A phenylalanine sat on a loop of the target, an anti-sigma factor antagonist from Streptomycetaceae, with acidic residues, serines and a leucine-bearing helix nearby. The binder for this site was a helical minibinder of 78 residues.

Target sequence: MNSVLHLGLVDTRGQTAALAVAGELDLFTAADLGRGVEEVLNEYSTVILDLAGVTFCDSSGLNALLHLRRHAQDTGGQLALAAPPAQMLRLLTLTGMDSVFALYGSLAEAWAAHPTPGAPPTA

Starting binder sequence: SVRELKKQVKSSYKKLVAIPGSDSEAGDKLFYEGDLYAAELADPGVSPERAKELEKKIKEIIKKLDDLIKKYEKLNNN

Predicted starting complex, target first:
Amino acid sequence: MNSVLHLGLVDTRGQTAALAVAGELDLFTAADLGRGVEEVLNEYSTVILDLAGVTFCDSSGLNALLHLRRHAQDTGGQLALAAPPAQMLRLLTLTGMDSVFALYGSLAEAWAAHPTPGAPPTA
Amino acid sequence: SVRELKKQVKSSYKKLVAIPGSDSEAGDKLFYEGDLYAAELADPGVSPERAKELEKKIKEIIKKLDDLIKKYEKLNNN
Repeated sequence: MNSVLHLGLVDTRGQTAALAVAGELDLFTAADLGRGVEEVLNEYSTVILDLAGVTFCDSSGLNALLHLRRHAQDTGGQLALAAPPAQMLRLLTLTGMDSVFALYGSLAEAWAAHPTPGAPPTA
Repeated sequence: SVRELKKQVKSSYKKLVAIPGSDSEAGDKLFYEGDLYAAELADPGVSPERAKELEKKIKEIIKKLDDLIKKYEKLNNN
């Protein structure tokens, strides 16, 4: 419909990938979010979603993120959320989901918390 | 229709949270509650009685959001 979602691979380090998410997370984009992130989870055991570009999130968007978290856990990996905008962070807090996700204020903090074993740090 | 009610909840919510100094937490709670009711209303298994109840609840949420919009628009005009 009118909702738009963009996913972009930002960086990879070993078995960790950072994926930028931009636009709206709602009923109309939830399936695209799921498919796109699952494709990255098939190749990387840890996926960091950089949420700085998200402009709107509803219950369908939150449910898609929960499904993705469960998918990652079922395959021995993990999903981390970085830089959620204020509206999204408030909804995560309201629903108690802020304690469910590995949640970071910035992409840099998420990278620091998920170092790749054996990979040298970037300069 | 449920689609129209969802659009009204989203529209009122977006307007409220865009007002400088508005109570975003109150708006978030109303929005999430209305969005959950709309999702239940969209379920083909919902009974006609529950559907009428859900529509009423969603309309009450829209009214609450609109009342908050009016409140904060008035405050910003003073």

All structures and effects here were computed, not measured, with each outcome resting on a prediction of the interface. Every variant was compared with the parent sequence, meaning the best design up to that point.

The first variant carried D35K, reversing a charge on the binder's second helix. The starting design had no reliable docked position, so the aspartate's partners were unknown. Predicted binding was diminished. The variant could not be placed reliably either, leaving no contacts to explain the drop.

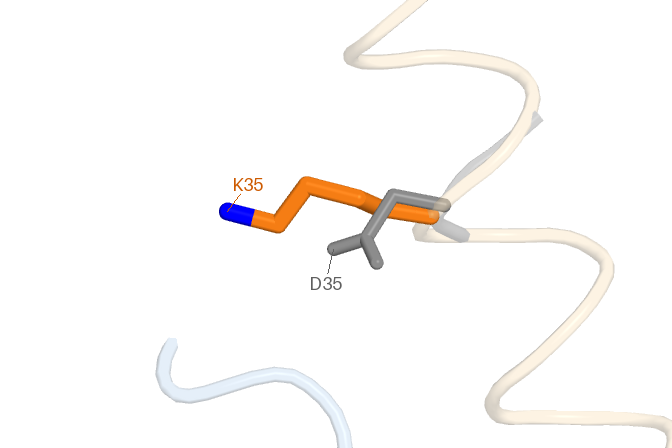
D35K is shown with no target residue near enough to draw, in the close-up colours of gray for the old side chain, orange for the new and blue for the target. Dashes in these pictures mark polar contacts in a single prediction; the text goes by what most predictions agree on, which may be fewer bonds.

Y13H put a smaller ring in place of a first-helix tyrosine whose contacts were likewise undefined. It disfavored modelled binding, and the complex remained too uncertain to suggest why.

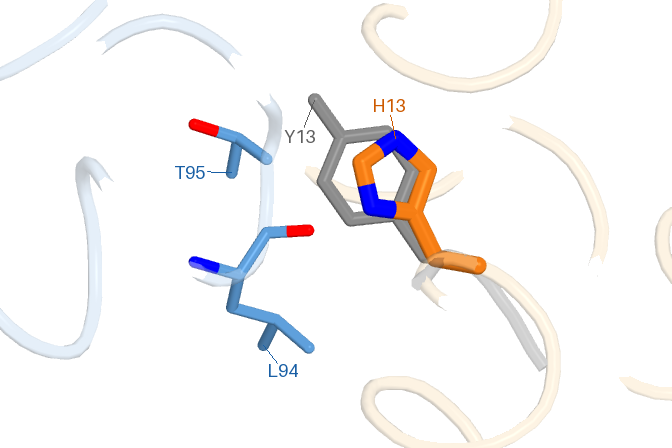
Y13H is shown with target L94 and T95.

F31Y added a hydroxyl to a second-helix phenylalanine, again with no known partners. The predicted advantage went to the parent sequence. No dependable arrangement emerged to account for it.

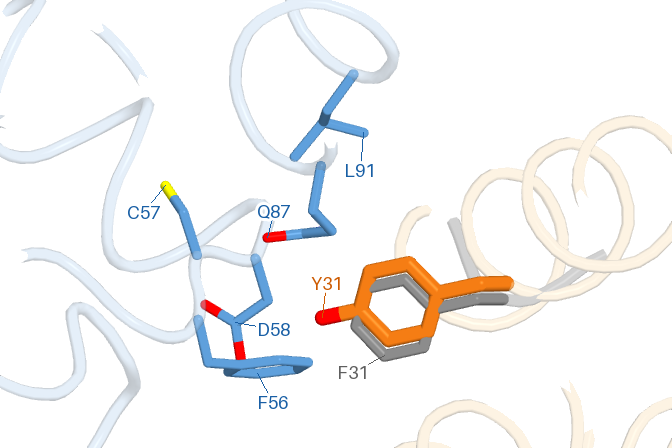
F31Y is shown with target F56, D58, Q87 and L91.

D35S/L36S exchanged neighbouring aspartate and leucine residues, neither with assignable contacts, for serines. With the pair in place, the target was predicted to be engaged better, and this became the parent sequence. The binder now docked in a defined way, with both serines hydrogen bonding to target S59 through side-chain and backbone atoms. Small polar residues probably let the helix approach this loop closely, although neither replacement was tested alone.

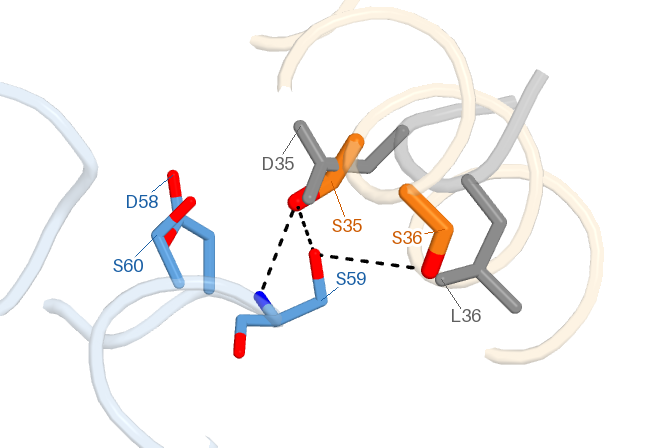
D35S/L36S is shown with target D58, S59 and S60.

Next came F31Y/A39E. Binder F31 lay against target F56, D58 and L91, while A39 only grazed target S60. Computed binding was greatly diminished, and the docking became uncertain. A hydroxyl may have crowded position 31, consistent with F31Y alone, but the new glutamate could also have contributed.

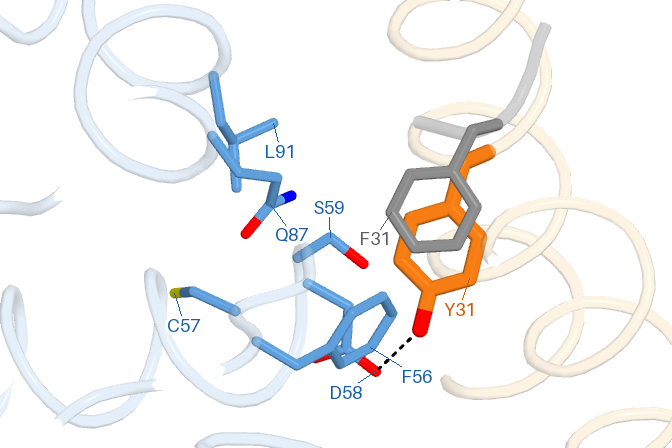
F31Y is shown with target F56, D58, S59 and L91.

D28E/F31D lengthened an aspartate that formed a salt bridge with target R90, and put an acid in place of the ring touching target F56, D58 and L91. The pair strongly disfavored predicted binding. No trustworthy complex remained. A carboxylate between hydrophobic side chains and beside target D58 was a plausible cause, though its effect could not be separated from that of D28E.

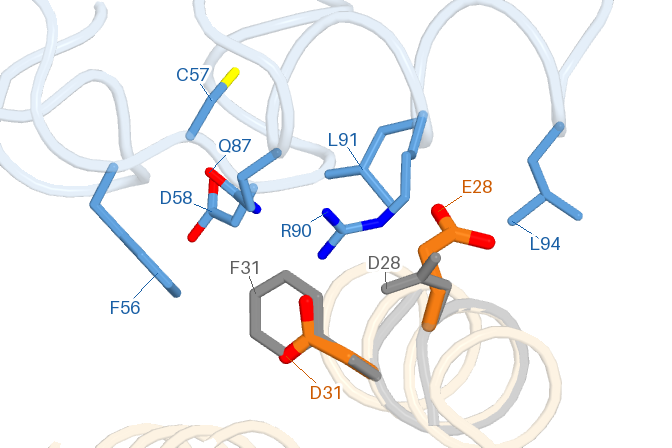
D28E/F31D is shown with target F56, D58, R90 and L91.

F31L exchanged that same ring for a smaller, branched hydrocarbon. The variant held a large predicted advantage and was carried forward. L31 kept the contacts with target F56 and D58 but no longer reached L91. Elsewhere, binder Y13 gained a hydrogen bond to target Q87, K14 formed a salt bridge with target E24, and D28 settled against target L91. Leucine seemingly preserved the hydrophobic contact while giving both helices room to seat, a combination that tyrosine and aspartate did not offer.

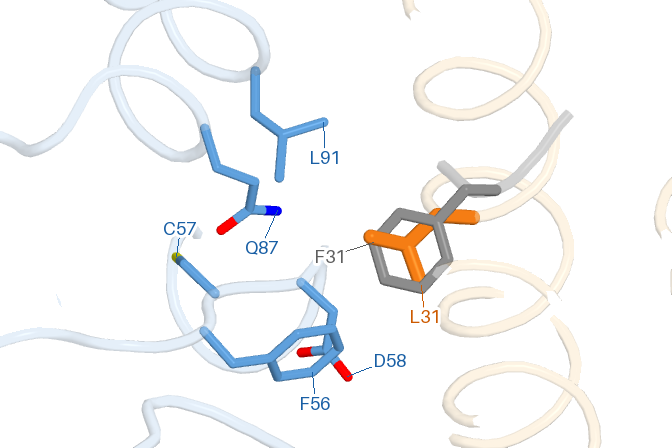
F31L is shown with target F56, D58, Q87 and L91.

K10L removed a first-helix lysine that formed salt bridges with target E24 and D26, hydrogen bonded to S3 and leaned on F56. With leucine there, modelled engagement was far worse than for the parent sequence. The binder lost its defined position, probably because a hydrocarbon could not satisfy the two target acids.

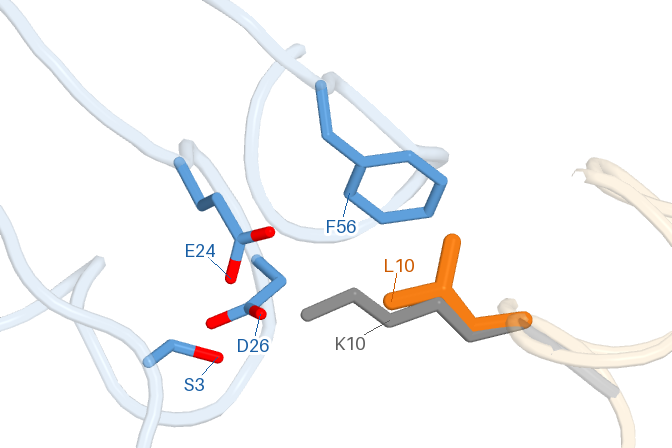
K10L is shown with target S3, E24, D26 and F56.

R3A/Y13H also altered the first helix. Binder R3 had hydrogen bonded to target N2 and rested on F28, while Y13 touched target F56 and hydrogen bonded to Q87 and R90. Expected binding was sharply diminished, with no reliable placement. Alanine lacks arginine's reach, and histidine may have been too short to span the tyrosine's partners. Y13H had already fared worse alone in the starting design, but its share here was unresolved.

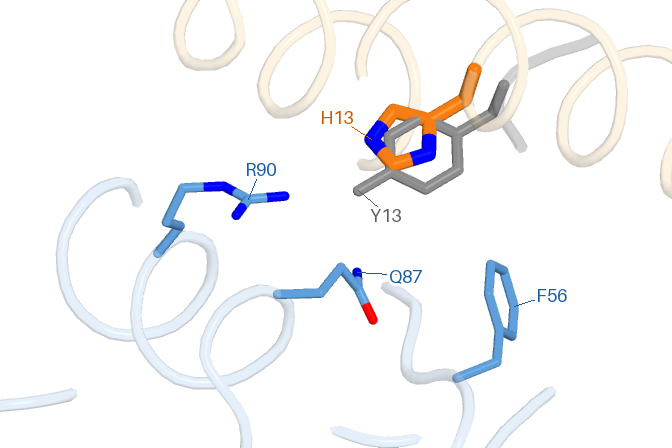
Y13H is shown with target F56, Q87 and R90.

K10M put a flexible, unbranched side chain in place of the lysine bridging target E24 and D26. It heavily disfavored computed binding, and no clear complex formed. Methionine approximates lysine's shape without its charge, so this result and K10L together pointed to the positive charge as the important feature.

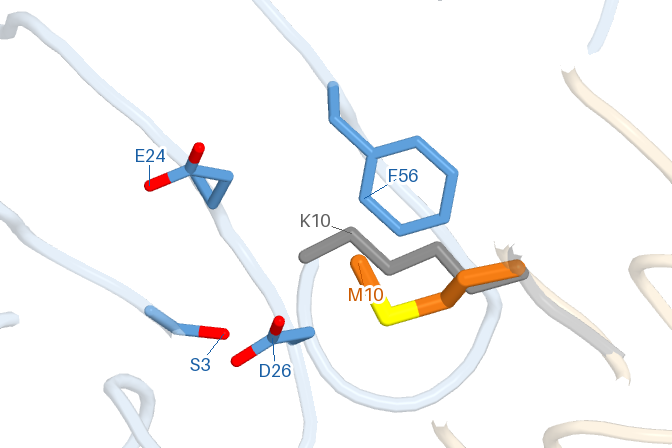
K10M is shown with target S3, E24, D26 and F56.

Y32H/S35R changed a tyrosine lying against target S59, L62 and T95, along with the serine that touched target D58 and hydrogen bonded to S59. The parent sequence kept a wide predicted advantage. The variant's contacts could not be assigned. Arginine might seem a natural partner for target D58, but it may have been too bulky so close to the loop, as lysine may have been in D35K. The histidine's role remained unknown.

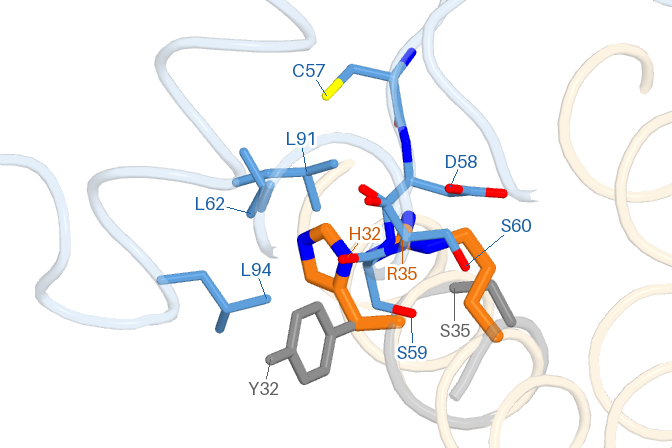
Y32H/S35R is shown with target D58, S59, L62 and L91.

R3K kept the positive charge of the arginine that met target N2 and F28. With lysine in place, the target was engaged far worse in the prediction. K3 still lay on target F28, but the hydrogen bond to N2 was gone. Arginine's broad guanidinium group apparently offered something beyond charge, although that lost bond hardly explained so large a drop.

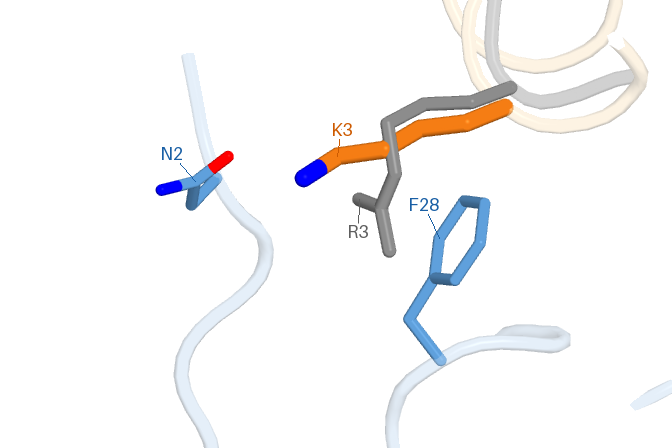
R3K is shown with target N2 and F28.

D28K/A38S reversed the charge of the aspartate that paired with target R90 and touched L91, and added a hydroxyl to an alanine that brushed target L27. Predicted binding was much diminished, and the docking was no longer dependable. Repulsion between the new lysine and target R90 was the likeliest reason, though A38S could not be excluded.

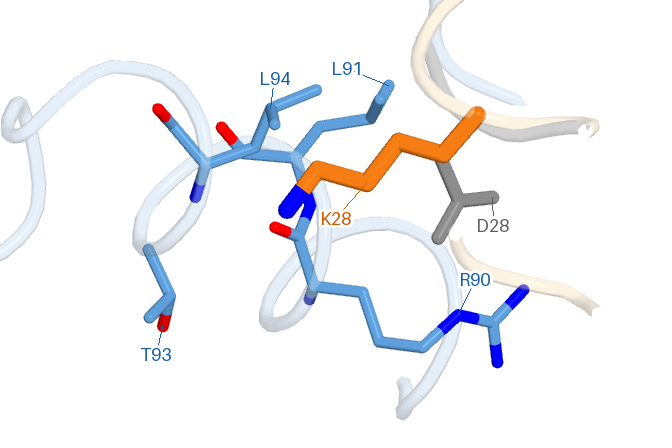
D28K is shown with target R90, L91, T93 and L94.

Y32L made an aliphatic residue of the tyrosine beside target S59, L62 and T95. It favored modelled binding and joined the parent sequence. L32 retained the contact with target S59 but now met L91 and L94 in place of L62 and T95. Binder S24 also came against target R90, and E25 against target L94. A compact hydrophobic residue probably nested among the target leucines more readily than a polar ring such as tyrosine or histidine.

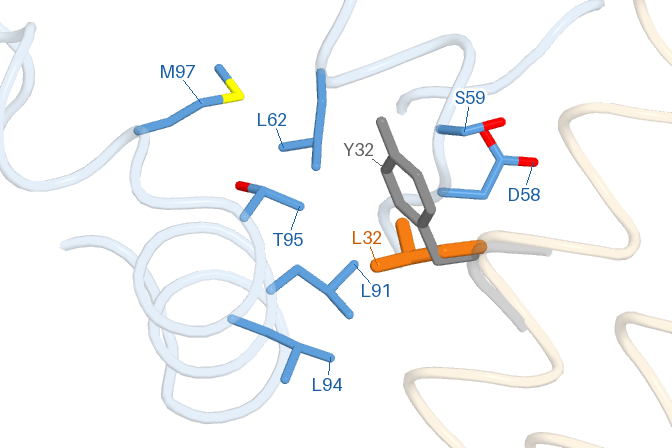
Y32L is shown with target S59, L62, L91, L94 and T95.

S24I placed a larger, hydrophobic side chain where serine touched target R90. The predicted comparison was roughly a tie, so serine stayed. I24 also lay against target R90, while binder D28 lost its packing against that arginine. One contact may simply have been traded for another.

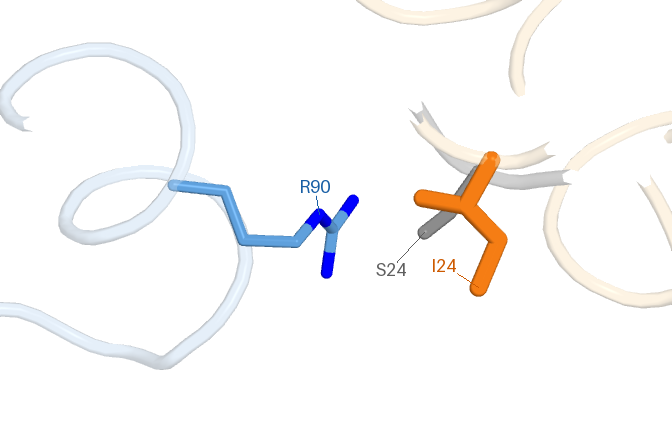
S24I is shown with target R90.

E25L/D28L turned two binder acids into leucines. E25 had rested on target L94, and D28 had touched target L91 while forming its salt bridge with R90. Computed engagement was far worse than for the parent sequence, with no settled complex. Loss of the salt bridge was a reasonable explanation, though position 28 was never changed by itself, and the variant containing D28E had fared poorly despite keeping that charge.

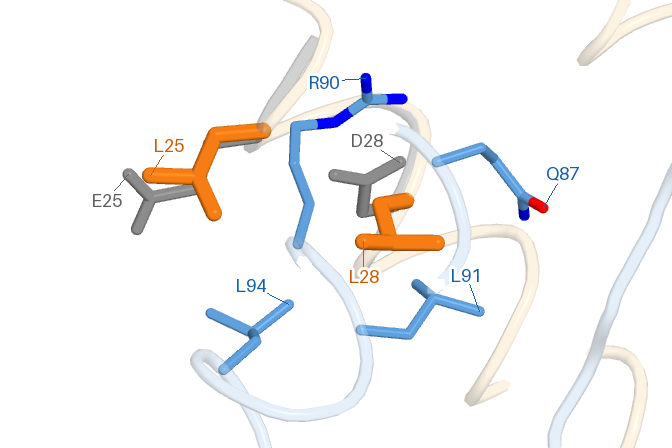
E25L/D28L is shown with target Q87, R90, L91 and L94.

The best design overall carried F31L/Y32L/D35S/L36S. Its predicted binding was far better than that of the start, and its interface was modelled with confidence.

Final binder sequence: SVRELKKQVKSSYKKLVAIPGSDSEAGDKLLLEGSSYAAELADPGVSPERAKELEKKIKEIIKKLDDLIKKYEKLNNN

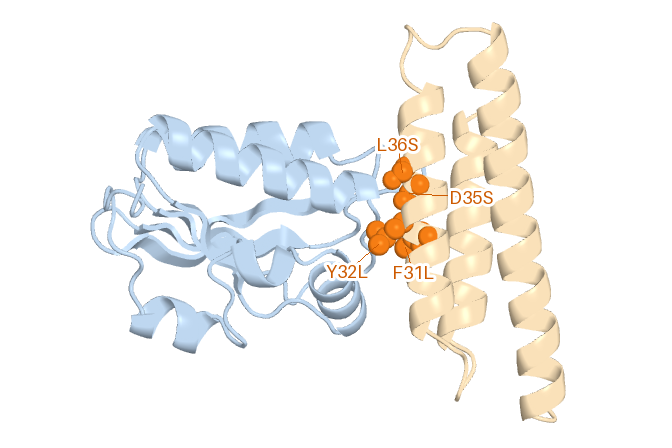
The whole final complex is shown with the target in pale blue, the binder in pale orange and the side chains of F31L/Y32L/D35S/L36S as orange spheres.

On the binder's first helix, the predictions favored positive charge facing the target's acids: K10 with E24 and D26, K14 with E24, and K6 with D58, although K6 and K14 were never varied. They also preferred arginine at position 3 over target F28, and tyrosine at 13 reaching target F56, Q87 and R90.

On the second helix, they favored leucine at 31 against target F56, leucine at 32 against target L91 and L94, and small hydrogen-bonding residues at 35 and 36 beside target S59. Aspartate at 28 appeared worth keeping opposite target R90. The choices to avoid were an uncharged residue at 10, lysine at 3, histidine at 13 and aromatic rings at 31 or 32. With less certainty, the predictions also argued against an acid at 31 and long basic side chains at 28 or 35.